# Side-chain substitutions in a minibinder against the YcgL domain protein EPO03_09340

The starting design was an 80-residue minibinder modelled against the gammaproteobacterial YcgL domain-containing protein EPO03_09340, lying with its third strand paired to a target strand and its second helix alongside.

Target sequence: MTSADKVLCKVYRSPRRGELYLYVTREQDLAPVPDDLLQRFGTPELALTLALTPDRTLARANTGEVLAALHERGWFLQLPPLPDAGIAAIAGRNEKLPRGG

Starting sequence: QLITIKDKDYNIVLEVEPIDGEFVLAMEITNPKPGVTRREILRAIARDVRRAMGGITEAELRNIISQVRTLIRLSYPEIN

The predicted pose of the binder on its target:
């Protein structure tokens, strides 16, 4: 584990769906994000600029997975939290929600 | 700028680095007791950011606090 793994990230919020977040690197910003994804995401609203390291815990995403996605393609899409923390039995409903990344 | 808050109900380490007119954050909250709220933490952070970062404008402070709020939602959803 090294401090050389720190990544400066921007985290954007979607105006179309609450709690939908898009991570990008600060260096590349939105450039690597597919146009069809941005069309569905809506005009991104910058919510946070974050120094992300492998040892940092994210509640709804594996930090290693986020860092790998940022390295490999330059973006990671974090889905809204499902109500499965409080009503987990409904999480198996007839529709799977896509998971970012 | 490194901001450390040690409270009987939680501990916070917040790093705020100005880069090119933006504030880049890193934050850790440890040992939050049950019942500690997001509002309580944000109030403490605002107080200590003002104290530590003399000359910060109210707009800059609001920006930092808005970012911390988002970070709490992403990393500490158990804090209401």
């Amino acid at each position: 584990m090294t401090s050389a793994d720190k990544v400066l990230c921007k985290v954007y919020r979607s105006p179309r769906r609450g709690e939908l977040y898009l991570y990008v690197t600060r260096e590349q910003d939105l450039a690597p994000v597919p146009d069809d994804l941005l069309q569905r995401f809506g005009t991104p609203e910058l919510a946070l600029t974050l120094a992300l390291t492998p040892d940092r815990t994210l509640a709804r995403a594996n930090t290693g997975e986020v860092l790998a996605a940022l390295h490999e393609r330059g973006w990671f899409l974090q889905l809204p939290p499902l109500p499965d923390a409080g009503i987990a039995a409904i999480a198996g409903r007839n529709e799977k929600l896509p998971r970012g990344g | 700028q490194l901001i450390t808050i040690k409270d009987k109900d939680y501990n916070i380490v917040l790093e705020v680095e100005p880069i090119d007119g933006e504030f880049v954050l890193a934050m850790e909250i440890t040992n939050p007791k049950p019942g500690v709220t997001r509002r309580e933490i944000l109030r403490a952070i605002a107080r200590d950011v003002r104290r530590a970062m003399g000359g910060i404008t109210e707009a800059e402070l609001r920006n930092i606090i808005s970012q911390v709020r988002t970070l709490i939602r992403l990393s500490y959803p158990e804090i209401n």

Binder Leu25 made backbone hydrogen bonds with target Thr49 and Ala51, while the helix covered target Tyr21, Ala47, Leu48 and Leu50. Below, residues belong to the binder unless marked as the target's. All structures and outcomes were computed, and none came from a binding measurement. Each design was built on, and compared with, the current lead, initially the starting design.

## 1. Thr30Lys and Arg73Ile

Thr30, in strand 3, had no stable target contact, while Arg73, in helix 2, formed a salt bridge with target Glu19. The design was superior by the score and became the current lead. Lys30 stayed free, Ile73 grazed target Tyr21, and Val24 lost contact with target Leu50. The salt bridge appeared dispensable, but the contacts did not explain the gain.

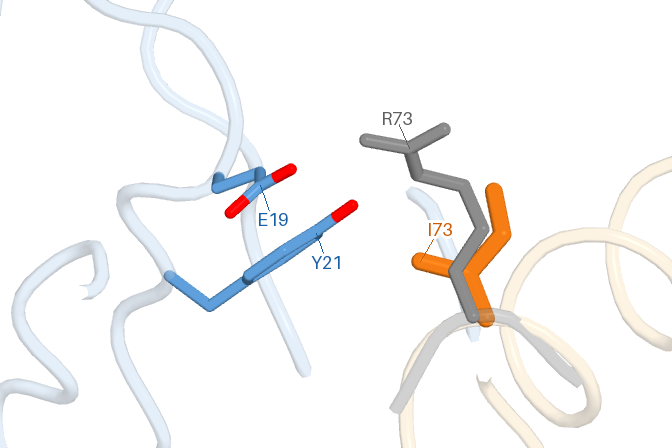
Arg73Ile with target Glu19 and Tyr21, showing the old side chain in gray, the new in orange and target residues in blue. Throughout, dashed lines are the polar contacts of just the one model drawn; the description keeps to bonds found in a majority of the models.

## 2. Met27Gln and Leu71Ile

Met27, in strand 3, had a backbone hydrogen bond to target Arg56, and helical Leu71 rested against target Leu48 and Leu50. By the score, the pair was far inferior. Gln27 only brushed target Arg56, and Ile71 kept target Leu48 alone, perhaps because its branched shape shortened its reach. Either loss could have been responsible.

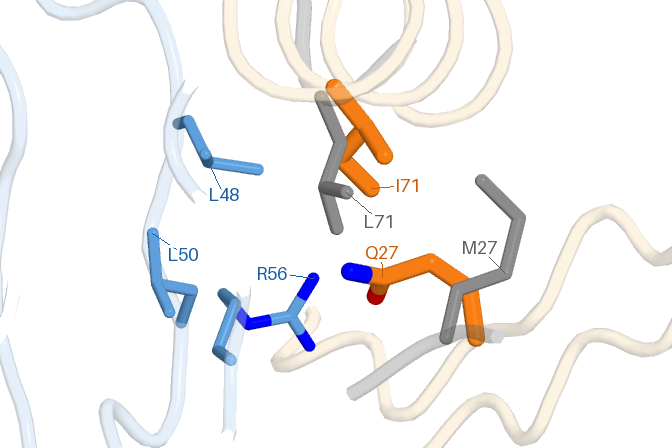
Leu71Ile and Met27Gln with target Leu48, Leu50 and Arg56.

## 3. Met27Tyr and Thr70Leu

These substitutions replaced Met27, bonded to target Arg56, and helical Thr70, which lay against target Ala47 and Leu48. The design proved far inferior. Tyr27 kept the backbone bond, and Leu70 added target Tyr21 to its contacts. The bulkier residues may have fitted poorly, though no lost contact accounted for the decline.

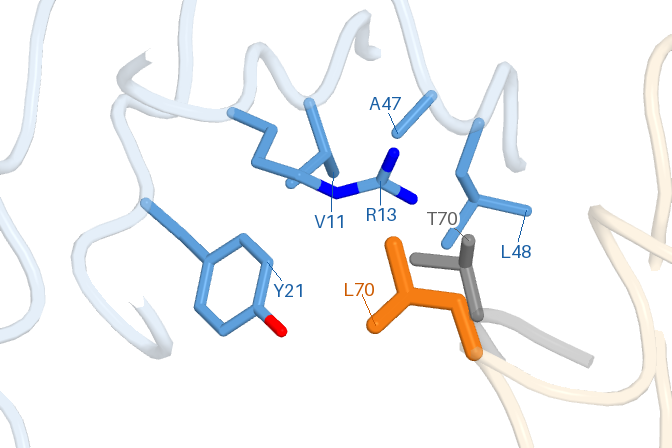
Thr70Leu with target Val11, Arg13, Tyr21, Ala47 and Leu48.

## 4. Val16Ile and Thr57Ser

Neither Val16, in strand 2, nor Thr57, in a loop, engaged the target. The score was essentially unchanged, and the current lead stayed. Both new residues also stood clear. Elsewhere, gains such as salt bridges to target Lys6 and Arg56 may have offset losses at Ile19 and Met27.

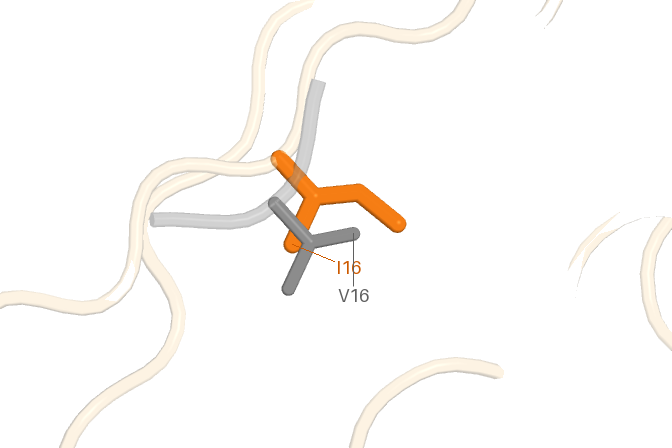
Val16Ile, with no target residue close enough to draw.

## 5. Glu22Arg and Ser75Tyr

Glu22, in strand 3, formed salt bridges with target Lys10 and Arg26, and helical Ser75 hydrogen-bonded to the backbone of target Thr57. This design was inferior by the score. Arg22 placed a positive charge near target Lys10, and Ile19 lost its hold on target Arg26. Tyr75 traded its predecessor's bond for packing against target Leu50 and Leu58, which apparently could not make up for the likely repulsion.

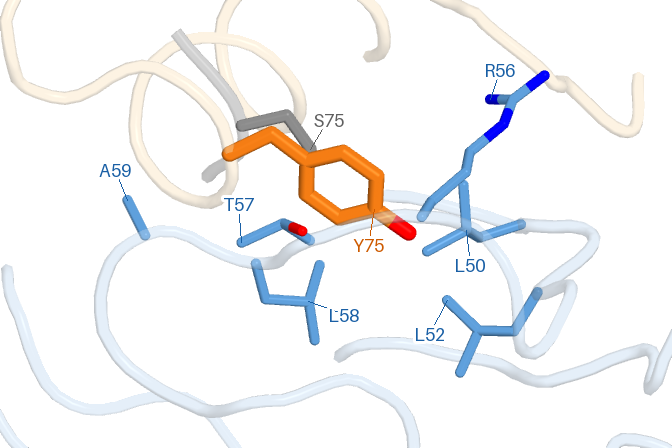
Ser75Tyr with target Leu50, Leu52, Arg56, Thr57, Leu58 and Ala59.

## 6. Asn63Asp and Glu78Gly

Asn63, in helix 2, and Glu78, in a loop, had no lasting target contacts. The design was about level with the current lead and was not kept. The replacements made no contacts either, which probably explained the tolerance, although Leu71 and Ser75 now reached target Arg56.

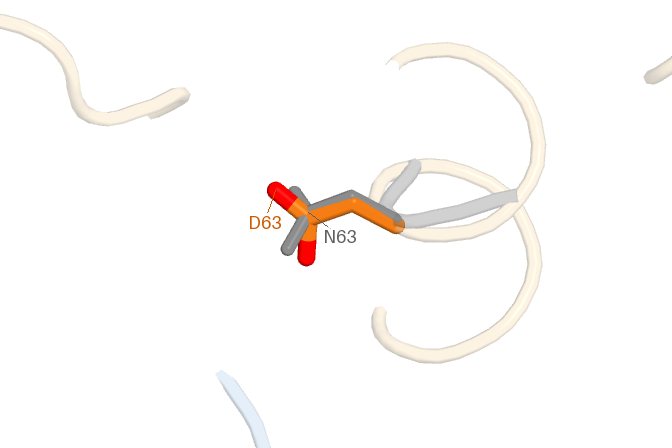
Asn63Asp, with no target residue within drawing range.

## 7. Ile19Tyr and Met27Leu

Ile19, in strand 2, met target Arg26 through packing and a backbone hydrogen bond, while Met27 bonded to target Arg56. The result was far inferior by the score. Tyr19 touched target Leu8 and Arg26 but lost the hydrogen bond, Leu27 kept its own, and Leu71 left target Leu50. Either substitution might have shifted the binder's seating.

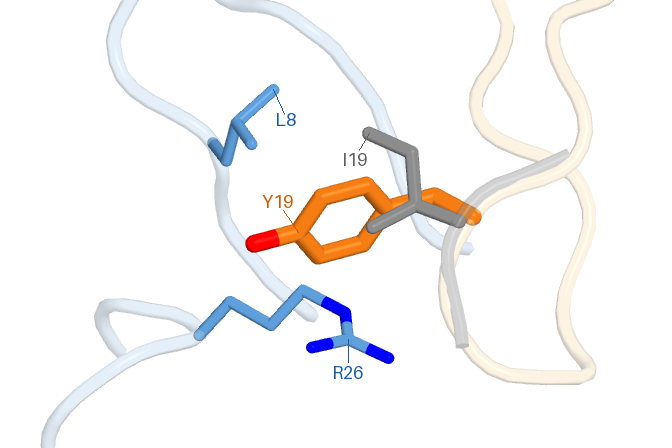
Ile19Tyr with target Leu8 and Arg26.

## 8. Ile41Val

Ile41, in helix 1, made no persistent contact with the target. The score hardly moved, and the current lead was retained. Val41 also stayed off the interface, where losing one methyl group presumably mattered little.

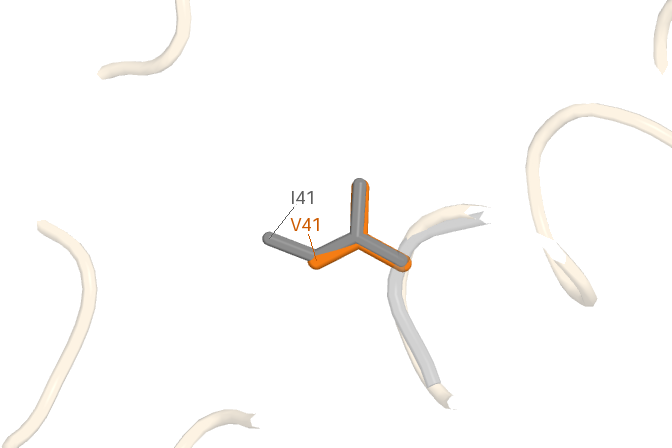
Ile41Val, with no target residue near enough to show.

## 9. Ala26Asn

Ala26, in strand 3, only skimmed target Ala51 and Arg56. The substitution gave a superior design, which became the current lead. Asn26 hydrogen-bonded to target Arg56, which Leu71 and Ser75 also engaged. Those two contacts had appeared without benefit in design 6, so the amide, a good acceptor for arginine, was the likelier source of the gain.

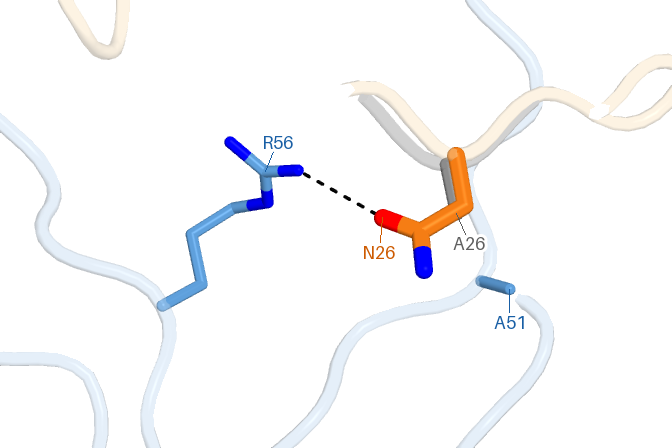
Ala26Asn with target Ala51 and Arg56.

## 10. Gln67Val

Gln67, in helix 2, lay against target Leu48 and hydrogen-bonded to the backbone of target Thr49. Its replacement was far inferior by the score, and the complex could not be modelled with confidence. Valine is shorter, lacks the amide and suits helices less well, any of which could have mattered.

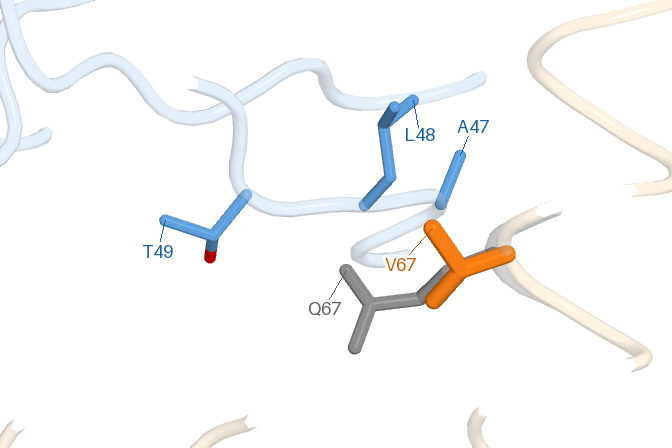
Gln67Val with target Ala47, Leu48 and Thr49.

## 11. Ile19Val and Leu71Met

Ile19 rested on target Arg26, and Leu71 on target Leu48, Leu50 and Arg56. The score marked this design as inferior. Val19 kept its contact, while Met71 held both leucines but lost the arginine. A smaller side chain at 19 or a more flexible one at 71 may have packed less snugly.

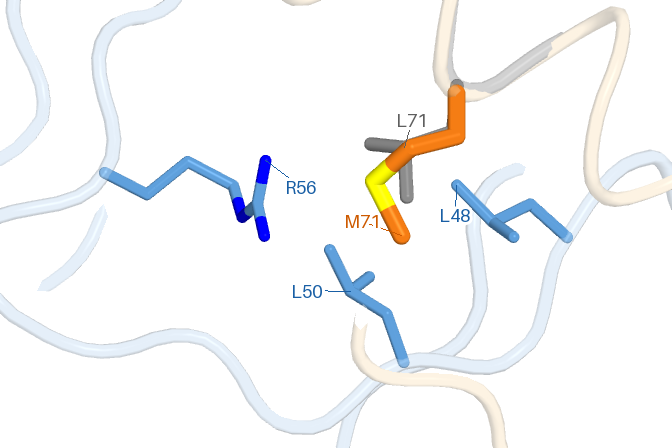
Leu71Met with target Leu48, Leu50 and Arg56.

## 12. Glu28Asp and Ser66Pro

Glu28, in strand 3, had no regular target partner, and helical Ser66 grazed target Ala47. Superior by the score, this design became the current lead. Asp28 lightly touched target Arg56, and Pro66 remained at the margin of target Ala47. Val24 regained target Leu50, and Thr70 bonded to the backbone of target Ala47. Both contacts had also appeared in inferior design 11, leaving the cause uncertain.

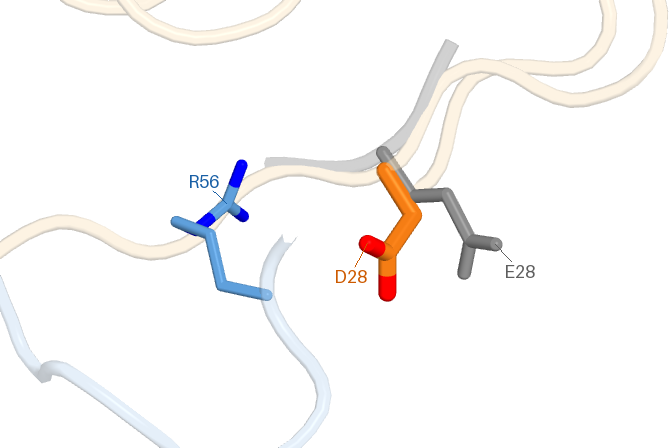
Glu28Asp with target Arg56.

## 13. Asn26Gly

Asn26 supplied a hydrogen bond to target Arg56. Glycine was inferior here. It scarcely reached that arginine, and Met27 and Ser75 lost their bonds to it, although Glu15 gained a salt bridge with it. The amide probably helped organize this cluster, and glycine may also have loosened the strand.

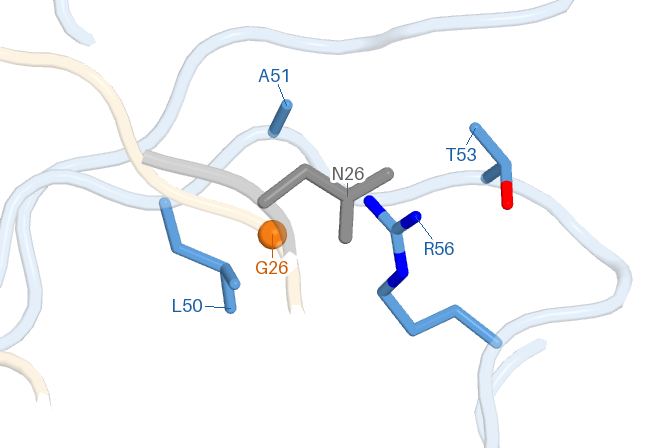
Asn26Gly with target Leu50, Ala51, Thr53 and Arg56.

## 14. Glu22Arg

Glu22, paired with target Lys10 and Arg26, was this time replaced alone. By the score, the design was far inferior. Arg22 turned to target Leu46 and Thr49, both salt bridges disappeared, and Ile19 lost its backbone bond to target Arg26. As design 5 had suggested, this basic patch seemed to favor an acid.

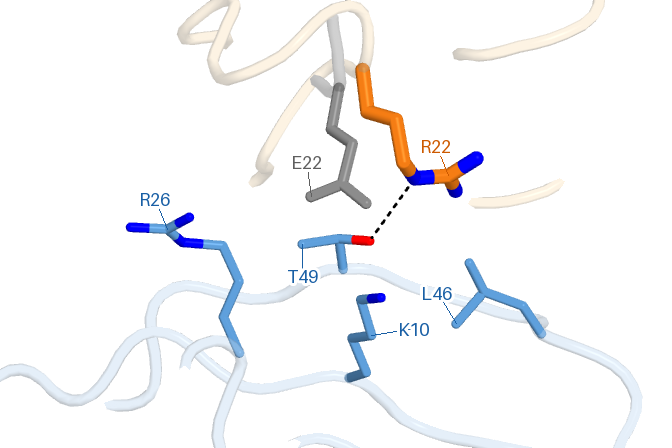
Glu22Arg with target Lys10, Arg26, Leu46 and Thr49.

## 15. Asn26Val and Ser75Asp

Asn26 and Ser75 both hydrogen-bonded to target Arg56, and Ser75 also to the backbone of target Thr57. The combination came out far inferior. Val26 had only marginal contacts, while Asp75 formed a salt bridge with target Arg56 but lost the backbone bond. Ile19 also left target Arg26, and Glu22 left target Lys10. One new charge pair apparently could not replace the wider network.

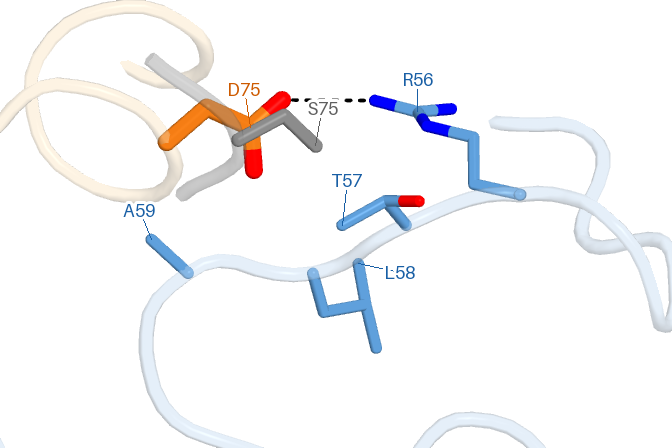
Ser75Asp with target Arg56, Thr57, Leu58 and Ala59.

## 16. Phe23Leu and Leu25Met

In strand 3, Phe23 brushed target Thr49, while Leu25 lay against target Leu48 and paired with target Thr49 and Ala51. The design was inferior by the score. The replacements preserved these contacts, though Ile19 no longer packed against target Arg26. Subtler changes in the binder's own packing may have contributed.

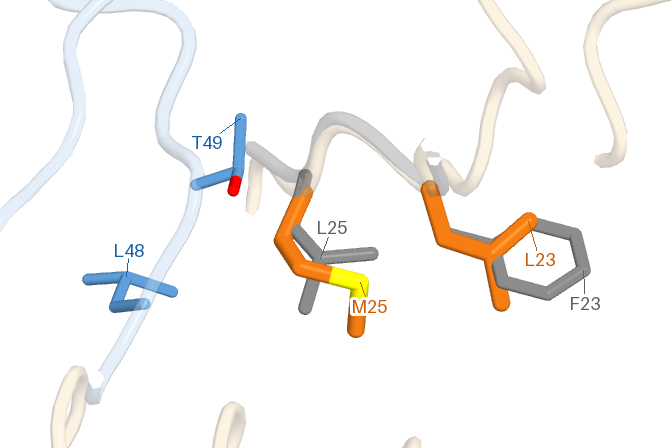
Leu25Met and Phe23Leu with target Leu48 and Thr49.

## 17. Ile73Tyr and Leu74Asp

In helix 2, Ile73 grazed target Tyr21, while Leu74 packed against it and shared a backbone hydrogen bond with target Ala59. The outcome was far inferior, with no reliable placement of the binder. Burying a charge against the aromatic ring was a plausible cause, although Tyr73 could not be excluded.

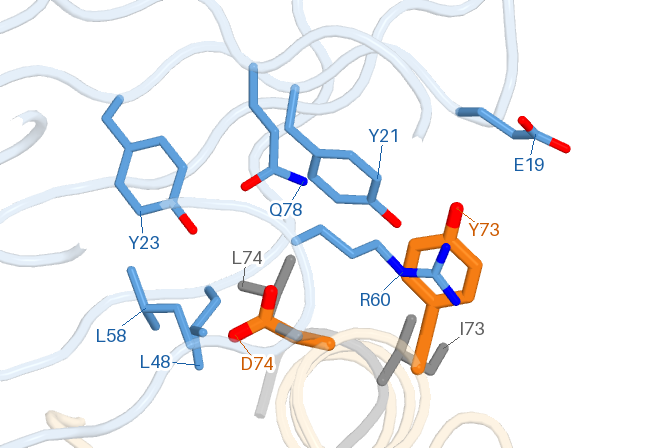
Leu74Asp and Ile73Tyr with target Glu19, Tyr21, Tyr23, Leu48, Leu58, Arg60 and Gln78.

## 18. Leu25Phe and Thr70Ser

Leu25 and Thr70 both touched target Leu48, and Thr70 also packed against and bonded to target Ala47. The score placed this design as far inferior. Ser70 retained its contacts, whereas Phe25 kept the strand pairing but lost target Leu48, and Ile19 stopped packing against target Arg26. A poorly fitting ring or the missing threonine methyl could have been responsible.

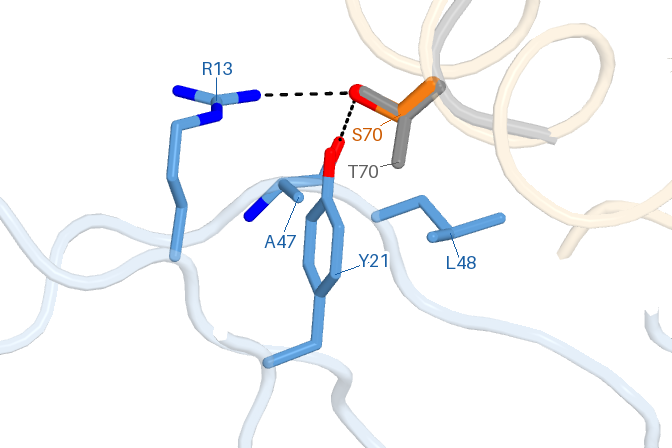
Thr70Ser with target Arg13, Tyr21, Ala47 and Leu48.

## The final design and the target's preferences

Design 12 was the best overall, carrying Ala26Asn, Glu28Asp, Thr30Lys, Ser66Pro and Arg73Ile. It was far superior to the starting design by the score, and its interface was predicted with confidence.

Final sequence: QLITIKDKDYNIVLEVEPIDGEFVLNMDIKNPKPGVTRREILRAIARDVRRAMGGITEAELRNIIPQVRTLIILSYPEIN

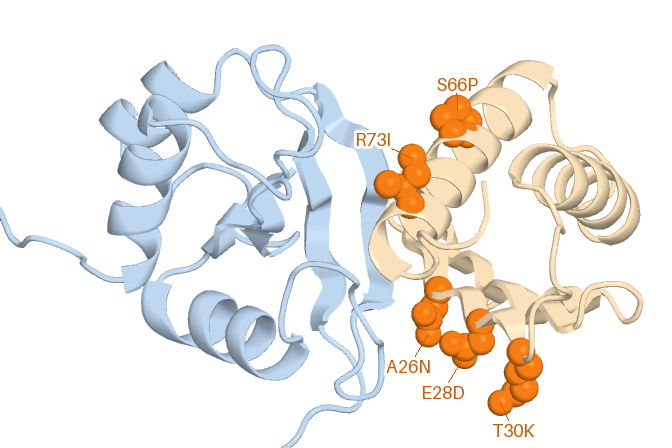
The whole final complex, with the target pale blue, the binder pale orange and side chains that differ from the start as orange spheres.

The predictions favored a strand paired with target Thr49 and Ala51, flanked by aliphatic packing: Leu25 and Leu71 on target Leu48, Val24 and Leu71 on target Leu50, and Leu74 on target Tyr21. Around this core, they favored side chains able to form hydrogen bonds, with Gln67 and Thr70 meeting the target backbone and Asn26 and Ser75 meeting target Arg56. Target Lys10 and Arg26 were best served by an acid at 22, with Ile19 alongside.

The clearest changes to avoid, each tested alone, were arginine at 22, valine at 67 and glycine at 26. Paired substitutions also argued, less conclusively, against replacing Met27, reshaping the interface leucines, resizing Thr70 or putting a charge at 74.